The starting design was a nanobody set against an anti-sigma factor antagonist from Streptomyces. No assay lies behind this account: all structures and binding outcomes are computed predictions.

Target sequence: MTPIHDADRPARRLRAEQRTAAGIRVVSLHGEIDHNAKDLLRKALGPYDARPAHIVADLGGVTFLDSSGISVFIAAHQQIADAGGWLRIAAPQEAVREVLRLVTVDSVIACYPTLEQALSG

Starting nanobody: DVQLVESGGGLVQPGGSLRLSCAASESIVSTSDMAWYRQGPGEQRELVAVILTDGILAYADSVKGRFTISRDNAKNMVYLLMSNLRPEDTAVYYCNRLLAEPWGQGTQVTVSS

In silico complex, binder last:
Amino acid sequence: MTPIHDADRPARRLRAEQRTAAGIRVVSLHGEIDHNAKDLLRKALGPYDARPAHIVADLGGVTFLDSSGISVFIAAHQQIADAGGWLRIAAPQEAVREVLRLVTVDSVIACYPTLEQALSG
Amino acid sequence: DVQLVESGGGLVQPGGSLRLSCAASESIVSTSDMAWYRQGPGEQRELVAVILTDGILAYADSVKGRFTISRDNAKNMVYLLMSNLRPEDTAVYYCNRLLAEPWGQGTQVTVSS
Repeated sequence: MTPIHDADRPARRLRAEQRTAAGIRVVSLHGEIDHNAKDLLRKALGPYDARPAHIVADLGGVTFLDSSGISVFIAAHQQIADAGGWLRIAAPQEAVREVLRLVTVDSVIACYPTLEQALSG
Repeated sequence: DVQLVESGGGLVQPGGSLRLSCAASESIVSTSDMAWYRQGPGEQRELVAVILTDGILAYADSVKGRFTISRDNAKNMVYLLMSNLRPEDTAVYYCNRLLAEPWGQGTQVTVSS
């Protein structure tokens, strides 16, 4: 019996969609954020230096987060802040929330339990 | 196994400065995102500063403007320069790769008059 390899299943691949709510760019993320997702995540949160941006990264659809993803969020946060904007993290699921807690990402990037809270800041 | 040895802690007065050092047993400093963490009495370990492999620096709000992270890739060292220290900075300070185990023994910083 041959093992089934599901590393490339479409449901796990990171997808990003965006919309604007009250002048805030909401980037809704779905799937897994690992090393393979770095370029897509960086692009979805960017551009960083075009103009000041108010960005909420909605992790409500994110099922996995590792140190590669945390590094992209930290870099985006710092670059957005340098341009006069801000980045907030919203609505992580339980497993992702635990990773964020272990690193204490909220000491660097504001993290909110819900999208509504992140939008009202 | 990568070993990380922190040093440079001590007792300082409020407003003082310290420079912490972190020696890694392998050449990982240039290829890893490196961080300083701290754990105060009865508190959870918290991220204080990070230096990404591409050189981007980020800091916790509580230390921004007072602490500076840096590294020396040739010596495989990470540093934390702490200035204008406050009693709230009292903690054991740890160095590690971002989201990694194991932890070293840390170095105690105590800010007291």

Residues are numbered sequentially along each chain, not by an antibody scheme. The nanobody lay across a largely helical face of the target. In CDR1, Asp33 hydrogen-bonded to target Ser71. In CDR2, Val50 packed against target Ile74, Leu52 against Ser71 and Ala75, and Ile56 against Ala75, Gln78 and Gln79. In CDR3, Leu98 met target Ile70, and Leu99 met Ser67 and Val103. Framework residues Glu46, Leu47, Ala60 and Asp61 lay along the target stretch from Val103 to Val108.

Each step made paired replacements in the template, the best design up to that point, and was judged against it.

## Step 1: Leu52 and Ile56

The first replacements were leucine 52 to proline and isoleucine 56 to glutamate. These CDR2 residues had covered target Ser71, Ala75, Gln78 and Gln79 between them. The result was a large predicted loss. The nanobody could not be placed with confidence, so no new contacts could be read. Proline may have strained the loop, and glutamate may have sat poorly against the methyl group of Ala75.

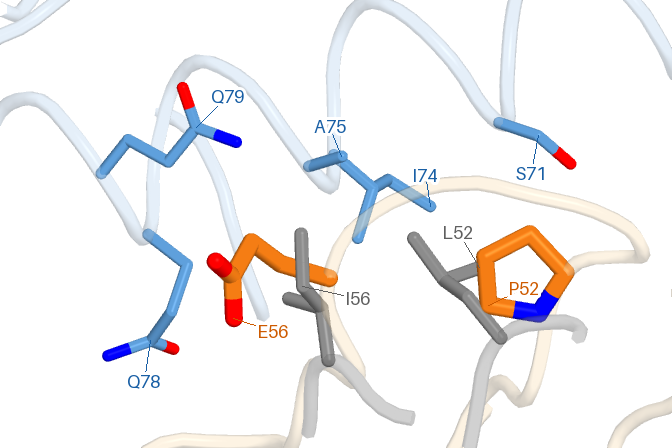
Leucine 52 to proline and isoleucine 56 to glutamate near target Ser71, Ala75 and Gln78, with old side chains gray, new ones orange and target residues blue. The close-ups each come from a single predicted structure, whose polar contacts are dashed; the discussion ignores those that don't recur across predictions.

## Step 2: Leu57 and Leu98

Leucine 57 to glutamine altered a CDR2 residue that only grazed target Gln78, while leucine 98 to glutamine altered one resting on Ile70. A large predicted loss followed. Gln57 remained marginal, and Gln98 hydrogen-bonded to target Ser71 instead of packing on Ile70. The new bond probably did not repay the lost nonpolar contact.

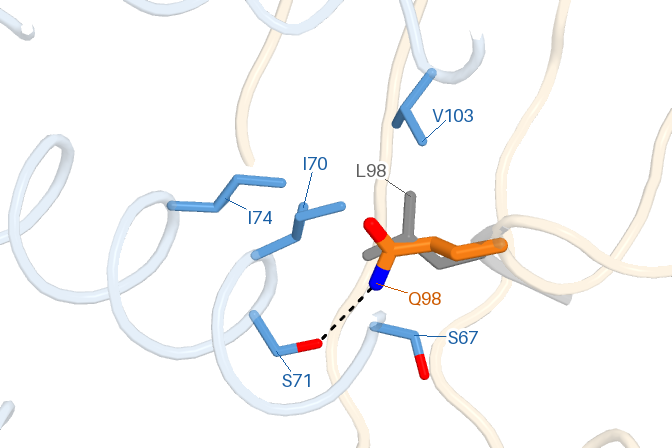
Leucine 98 to glutamine, with target Ile70, Ser71 and Ile74.

## Step 3: Leu57 and Leu99

Leucine 57 to asparagine, beside target Gln78, was paired with leucine 99 to isoleucine, over Ser67 and Val103. This brought a predicted gain and became the template. Asn57 still only brushed Gln78, but Ile99 added target Ile70 to its contacts, and binder Leu98 now reached Ile74. Fuller nonpolar packing by CDR3 may have helped, though the replacements were not tested apart.

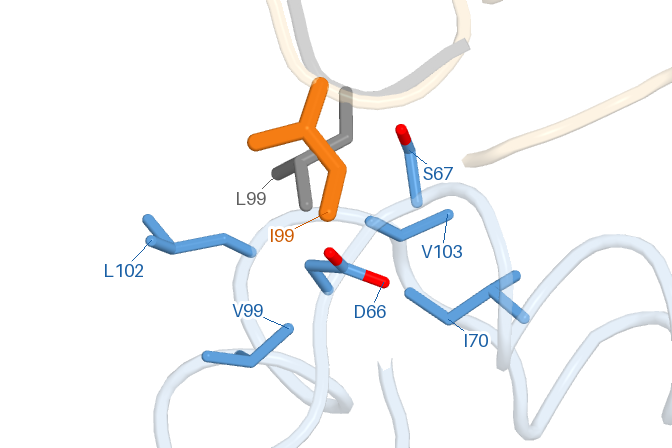
Leucine 99 to isoleucine, with target Ser67, Ile70 and Val103.

## Step 4: Val50 and Leu52

Next came valine 50 to isoleucine and leucine 52 to aspartate. The valine had touched target Ile74, and the leucine Ser71 and Ala75. The pair gave a large predicted loss. Ile50 stayed on Ile74, while Asp52 gave up the leucine's packing for a salt bridge with target Arg42. Binder Leu98 shifted from Ile74 to Val103. Uncovering the helix around Ala75 likely cost more than the charge pair returned.

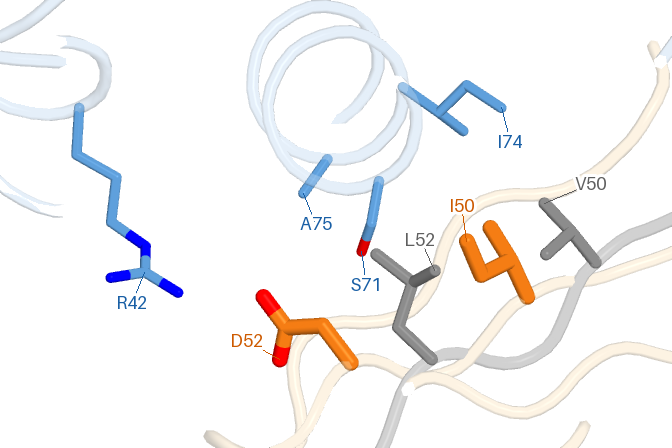
Leucine 52 to aspartate and valine 50 to isoleucine, with target Arg42, Ser71, Ile74 and Ala75.

## Step 5: Ile56 and Leu98

Isoleucine 56 to aspartate changed the contact with target Ala75, Gln78 and Gln79. Leucine 98 to valine shortened a side chain that in this template lay on Ile70, Ser71 and Ile74. The predicted loss was large, and no reliable complex emerged. Aspartate offers little nonpolar surface and valine has less reach, so either could have loosened the fit.

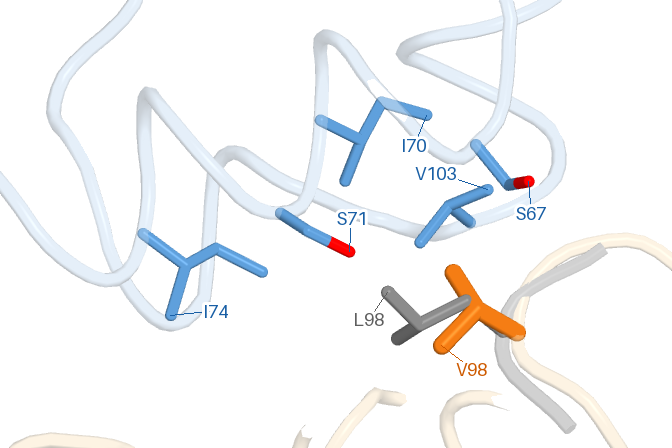
Leucine 98 to valine, with target Ile70, Ser71 and Ile74.

## Step 6: Asp33 and Ile99

This step combined aspartate 33 to leucine, at the hydrogen bond to target Ser71, with isoleucine 99 to aspartate, over Ser67, Ile70 and Val103. It produced a large predicted loss, leaving the binding position uncertain. Both replacements plausibly mismatched their surroundings: leucine cannot bond to a serine hydroxyl, and a carboxylate is costly to bury against isoleucine and valine.

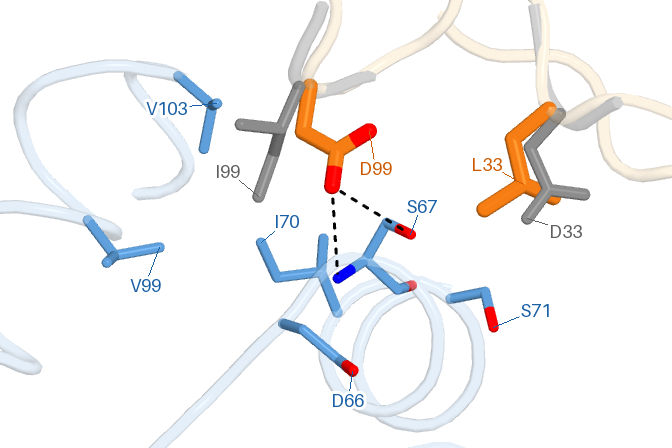
Isoleucine 99 to aspartate and aspartate 33 to leucine, with target Ser67, Ile70, Ser71 and Val103.

## Step 7: Ile56 and Tyr59

Isoleucine 56 to arginine was tried with tyrosine 59 to valine. Ile56 had packed on target Ala75, Gln78 and Gln79, whereas Tyr59 had only skimmed Ser107 and Val108. The outcome was a large predicted loss, without a dependable model of the complex. Positive charge seemed to suit position 56 no better than negative, although removing the tyrosine might also have unsettled the nanobody itself.

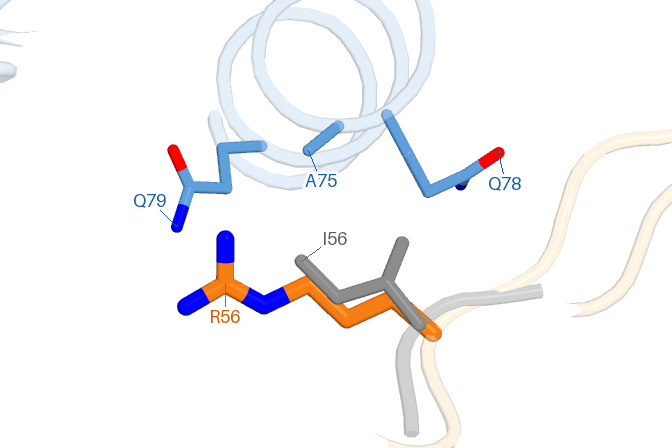
Isoleucine 56 to arginine, with target Ala75, Gln78 and Gln79.

## Step 8: Leu52 and Ile99

Leucine 52 to isoleucine moved the branch point of a side chain on target Ser71 and Ala75. Isoleucine 99 to alanine trimmed the one on Ser67, Ile70 and Val103. Together they caused a large predicted loss. Ile52 kept Ser71 but not Ala75, and Ala99 hardly reached Ser67 and Val103. Both were still nonpolar, which suggested that size and shape mattered too.

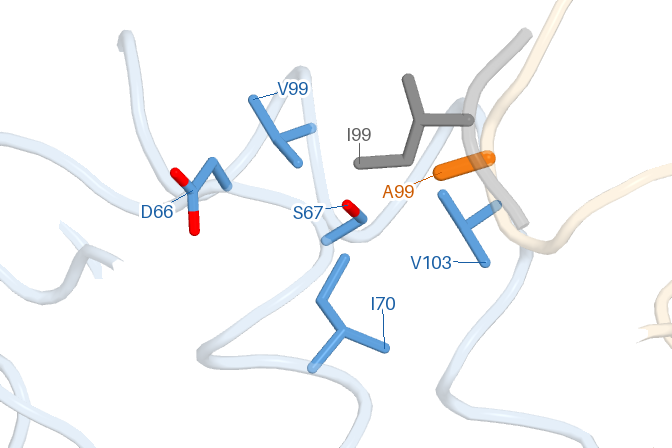
Isoleucine 99 to alanine, with target Ser67, Ile70 and Val103.

## Step 9: Asn57 and Leu98

Asparagine 57 to leucine restored the starting residue near target Gln78, and leucine 98 to glutamine revisited the contact with Ile70, Ser71 and Ile74. A large predicted loss resulted, with no settled placement. Since Leu57 had been compatible with the starting interface, the likelier cause was a polar amide facing the target's isoleucines, as in step 2.

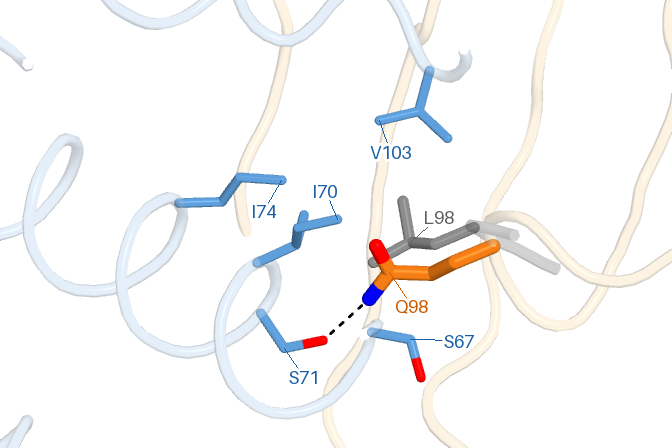
Leucine 98 to glutamine, with target Ser67, Ile70, Ser71 and Ile74.

## Step 10: Asp33 and Ile99

Aspartate 33 to isoleucine accompanied isoleucine 99 to methionine. The aspartate had bonded to target Ser71, and the isoleucine had covered Ser67, Ile70 and Val103. This was a predicted loss, though milder than the earlier ones. Ile33 made only faint contact with Ser67 and Ser71, and Met99 held Ser67 and Val103 but not Ile70. Binder Leu52 picked up Ile74, while Leu98 let go of it and of Ser71. The missing hydrogen bond was a plausible cost, perhaps cushioned by methionine's retained packing.

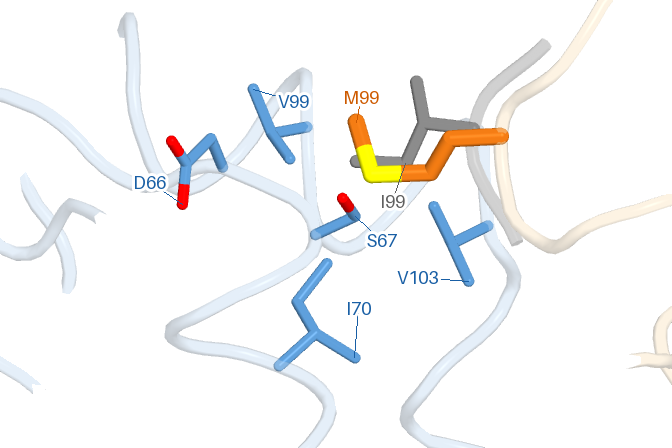
Isoleucine 99 to methionine, with target Ser67, Ile70 and Val103.

## Step 11: Asp33 and Leu52

The replacements here were aspartate 33 to glycine and leucine 52 to isoleucine, both at residues touching target Ser71, with the leucine also on Ala75. They led to a large predicted loss. Gly33 had no consistent contact with the target, whereas Ile52 kept both Ser71 and Ala75. That pointed toward the lost hydrogen bond, although Ile52 had also featured in the loss at step 8.

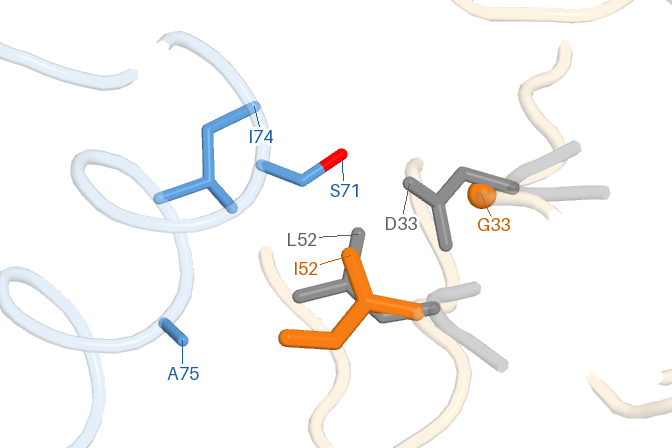
Leucine 52 to isoleucine and aspartate 33 to glycine, with target Ser71, Ile74 and Ala75.

## Step 12: Asp33 and Ala58

Aspartate 33 to asparagine neutralized the partner of target Ser71. Alanine 58 to isoleucine enlarged a CDR2 residue in light contact with Ile74, Gln78 and Val108. The predicted loss was large, and the model found no convincing arrangement. Asparagine may have been a weaker hydrogen-bond acceptor, or isoleucine too bulky for the gap.

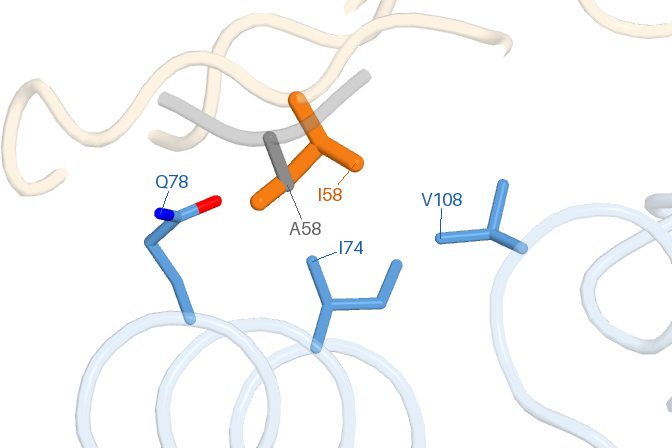
Alanine 58 to isoleucine, with target Ile74, Gln78 and Val108.

## Step 13: Val50 and Ala58

Valine 50 to isoleucine, on target Ile74, was combined with alanine 58 to serine, at the fringe of Ile74, Gln78 and Val108. The pair delivered a predicted gain and was carried forward as the template. Ile50 packed on Ile74 and Ser58 hydrogen-bonded to Gln78, while binder Leu98 withdrew from Ser71 and Ile74. A small hydroxyl meeting the glutamine, extra bulk over Ile74, or both could explain the gain. In hindsight, Asp52 was the likelier problem in step 4.

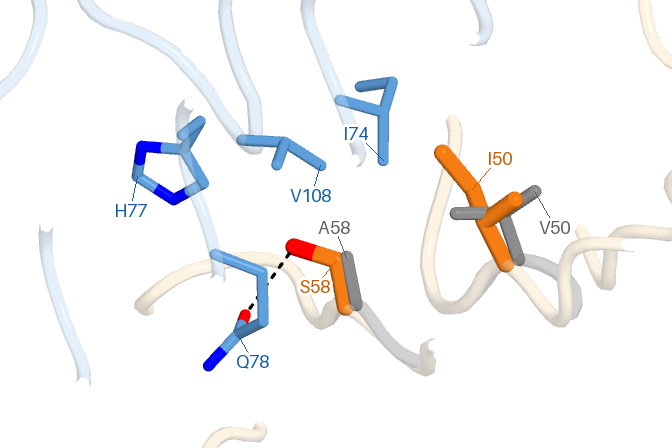
Alanine 58 to serine and valine 50 to isoleucine, with target Ile74, Gln78 and Val108.

## Step 14: Ile56 and Asn57

Isoleucine 56 to tyrosine and asparagine 57 to aspartate changed adjacent residues, the first packed on target Ala75, Gln78 and Gln79 and the second just reaching Gln78. A large predicted loss ensued, and the pose was too uncertain to interpret. The aromatic ring may not have fitted where a compact aliphatic group had, but the added charge could also have contributed.

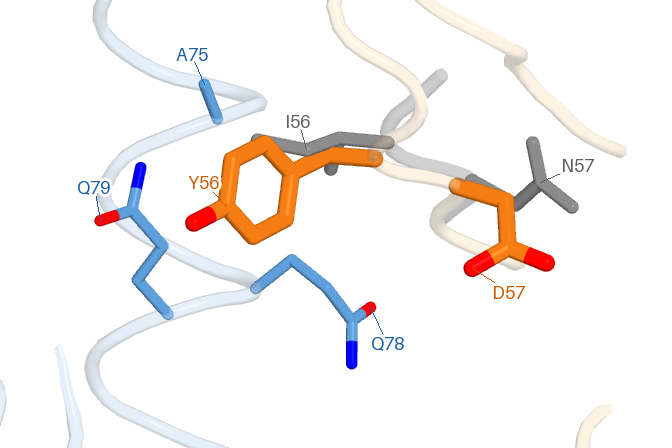
Isoleucine 56 to tyrosine and asparagine 57 to aspartate, with target Ala75, Gln78 and Gln79.

## Step 15: Asn57 and Ile99

Asparagine 57 to arginine, at the edge of target Gln78, came with isoleucine 99 to leucine, which restored the starting residue at the contact with Ser67, Ile70 and Val103. This yielded a predicted gain and a new template. Arg57 still only grazed Gln78, Leu99 packed on Ser67 and Val103 without Ile70, and binder Leu52 lost Ser71. The contacts did not explain the gain.

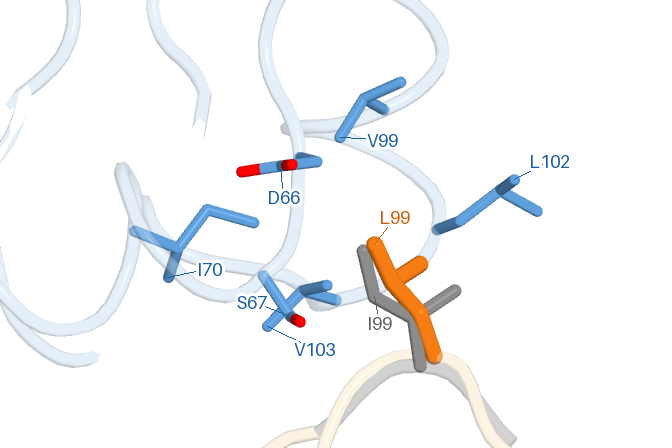
Isoleucine 99 to leucine, with target Ser67, Ile70 and Val103.

## Step 16: Asp33 and Leu99

Aspartate 33 to tyrosine and leucine 99 to phenylalanine put aromatic rings in place of the bond to target Ser71 and the packing on Ser67 and Val103. The step gave a large predicted loss, with no trustworthy pose. Either ring may have crowded the helix, and the carboxylate at position 33 was again absent.

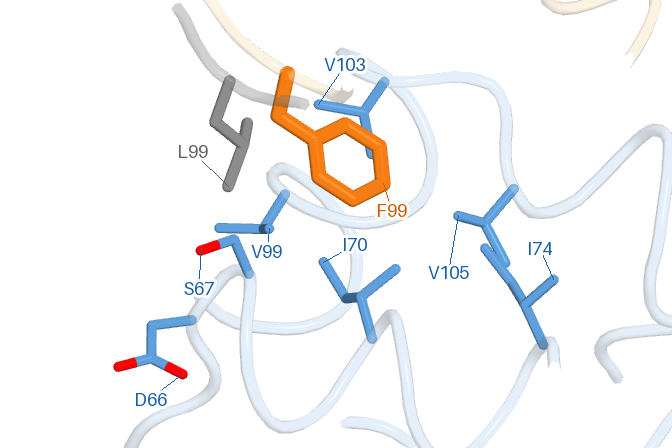
Leucine 99 to phenylalanine, with target Ser67, Ile70 and Val103.

## The resulting design

The template from step 15 was the best overall, a large predicted gain over the start with a confidently modelled interface. Its net replacements were valine 50 to isoleucine, leucine 57 to arginine and alanine 58 to serine.

Final nanobody: DVQLVESGGGLVQPGGSLRLSCAASESIVSTSDMAWYRQGPGEQRELVAIILTDGIRSYADSVKGRFTISRDNAKNMVYLLMSNLRPEDTAVYYCNRLLAEPWGQGTQVTVSS

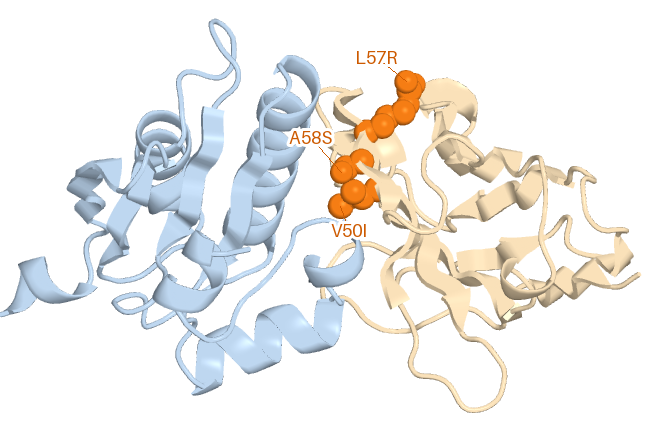
The whole final complex, with the target pale blue, the binder pale orange and side chains that differ from the start as orange spheres.

## What the predictions favored

The predictions favored medium-sized aliphatic side chains along the target's helices: binder Ile50 on Ile74, Leu52 on Ala75, Ile56 on Ala75, Gln78 and Gln79, Leu98 on Ile70, and leucine or isoleucine at position 99 on Ser67 and Val103.

The favored polar contacts came from short side chains, with binder Asp33 bonding to target Ser71 and Ser58 to Gln78. Every design lacking Asp33 was a predicted loss. Position 57 was peripheral and accommodated leucine, asparagine or arginine. The framework contacts persisted in the best design, with backbone hydrogen bonds from binder Leu47 to target Thr104 and Ser107 and from Asp61 to Ser107, though these residues were never varied.

Because all replacements came in pairs, individual blame remained an inference. Still, the predictions argued against charge at binder positions 52, 56 and 99, aromatic rings at 33, 56 and 99, proline or isoleucine at 52, isoleucine at 58, and shorter side chains at 98 and 99. They also disfavored trading nonpolar packing for a new hydrogen bond or salt bridge, as with Gln98 and Asp52.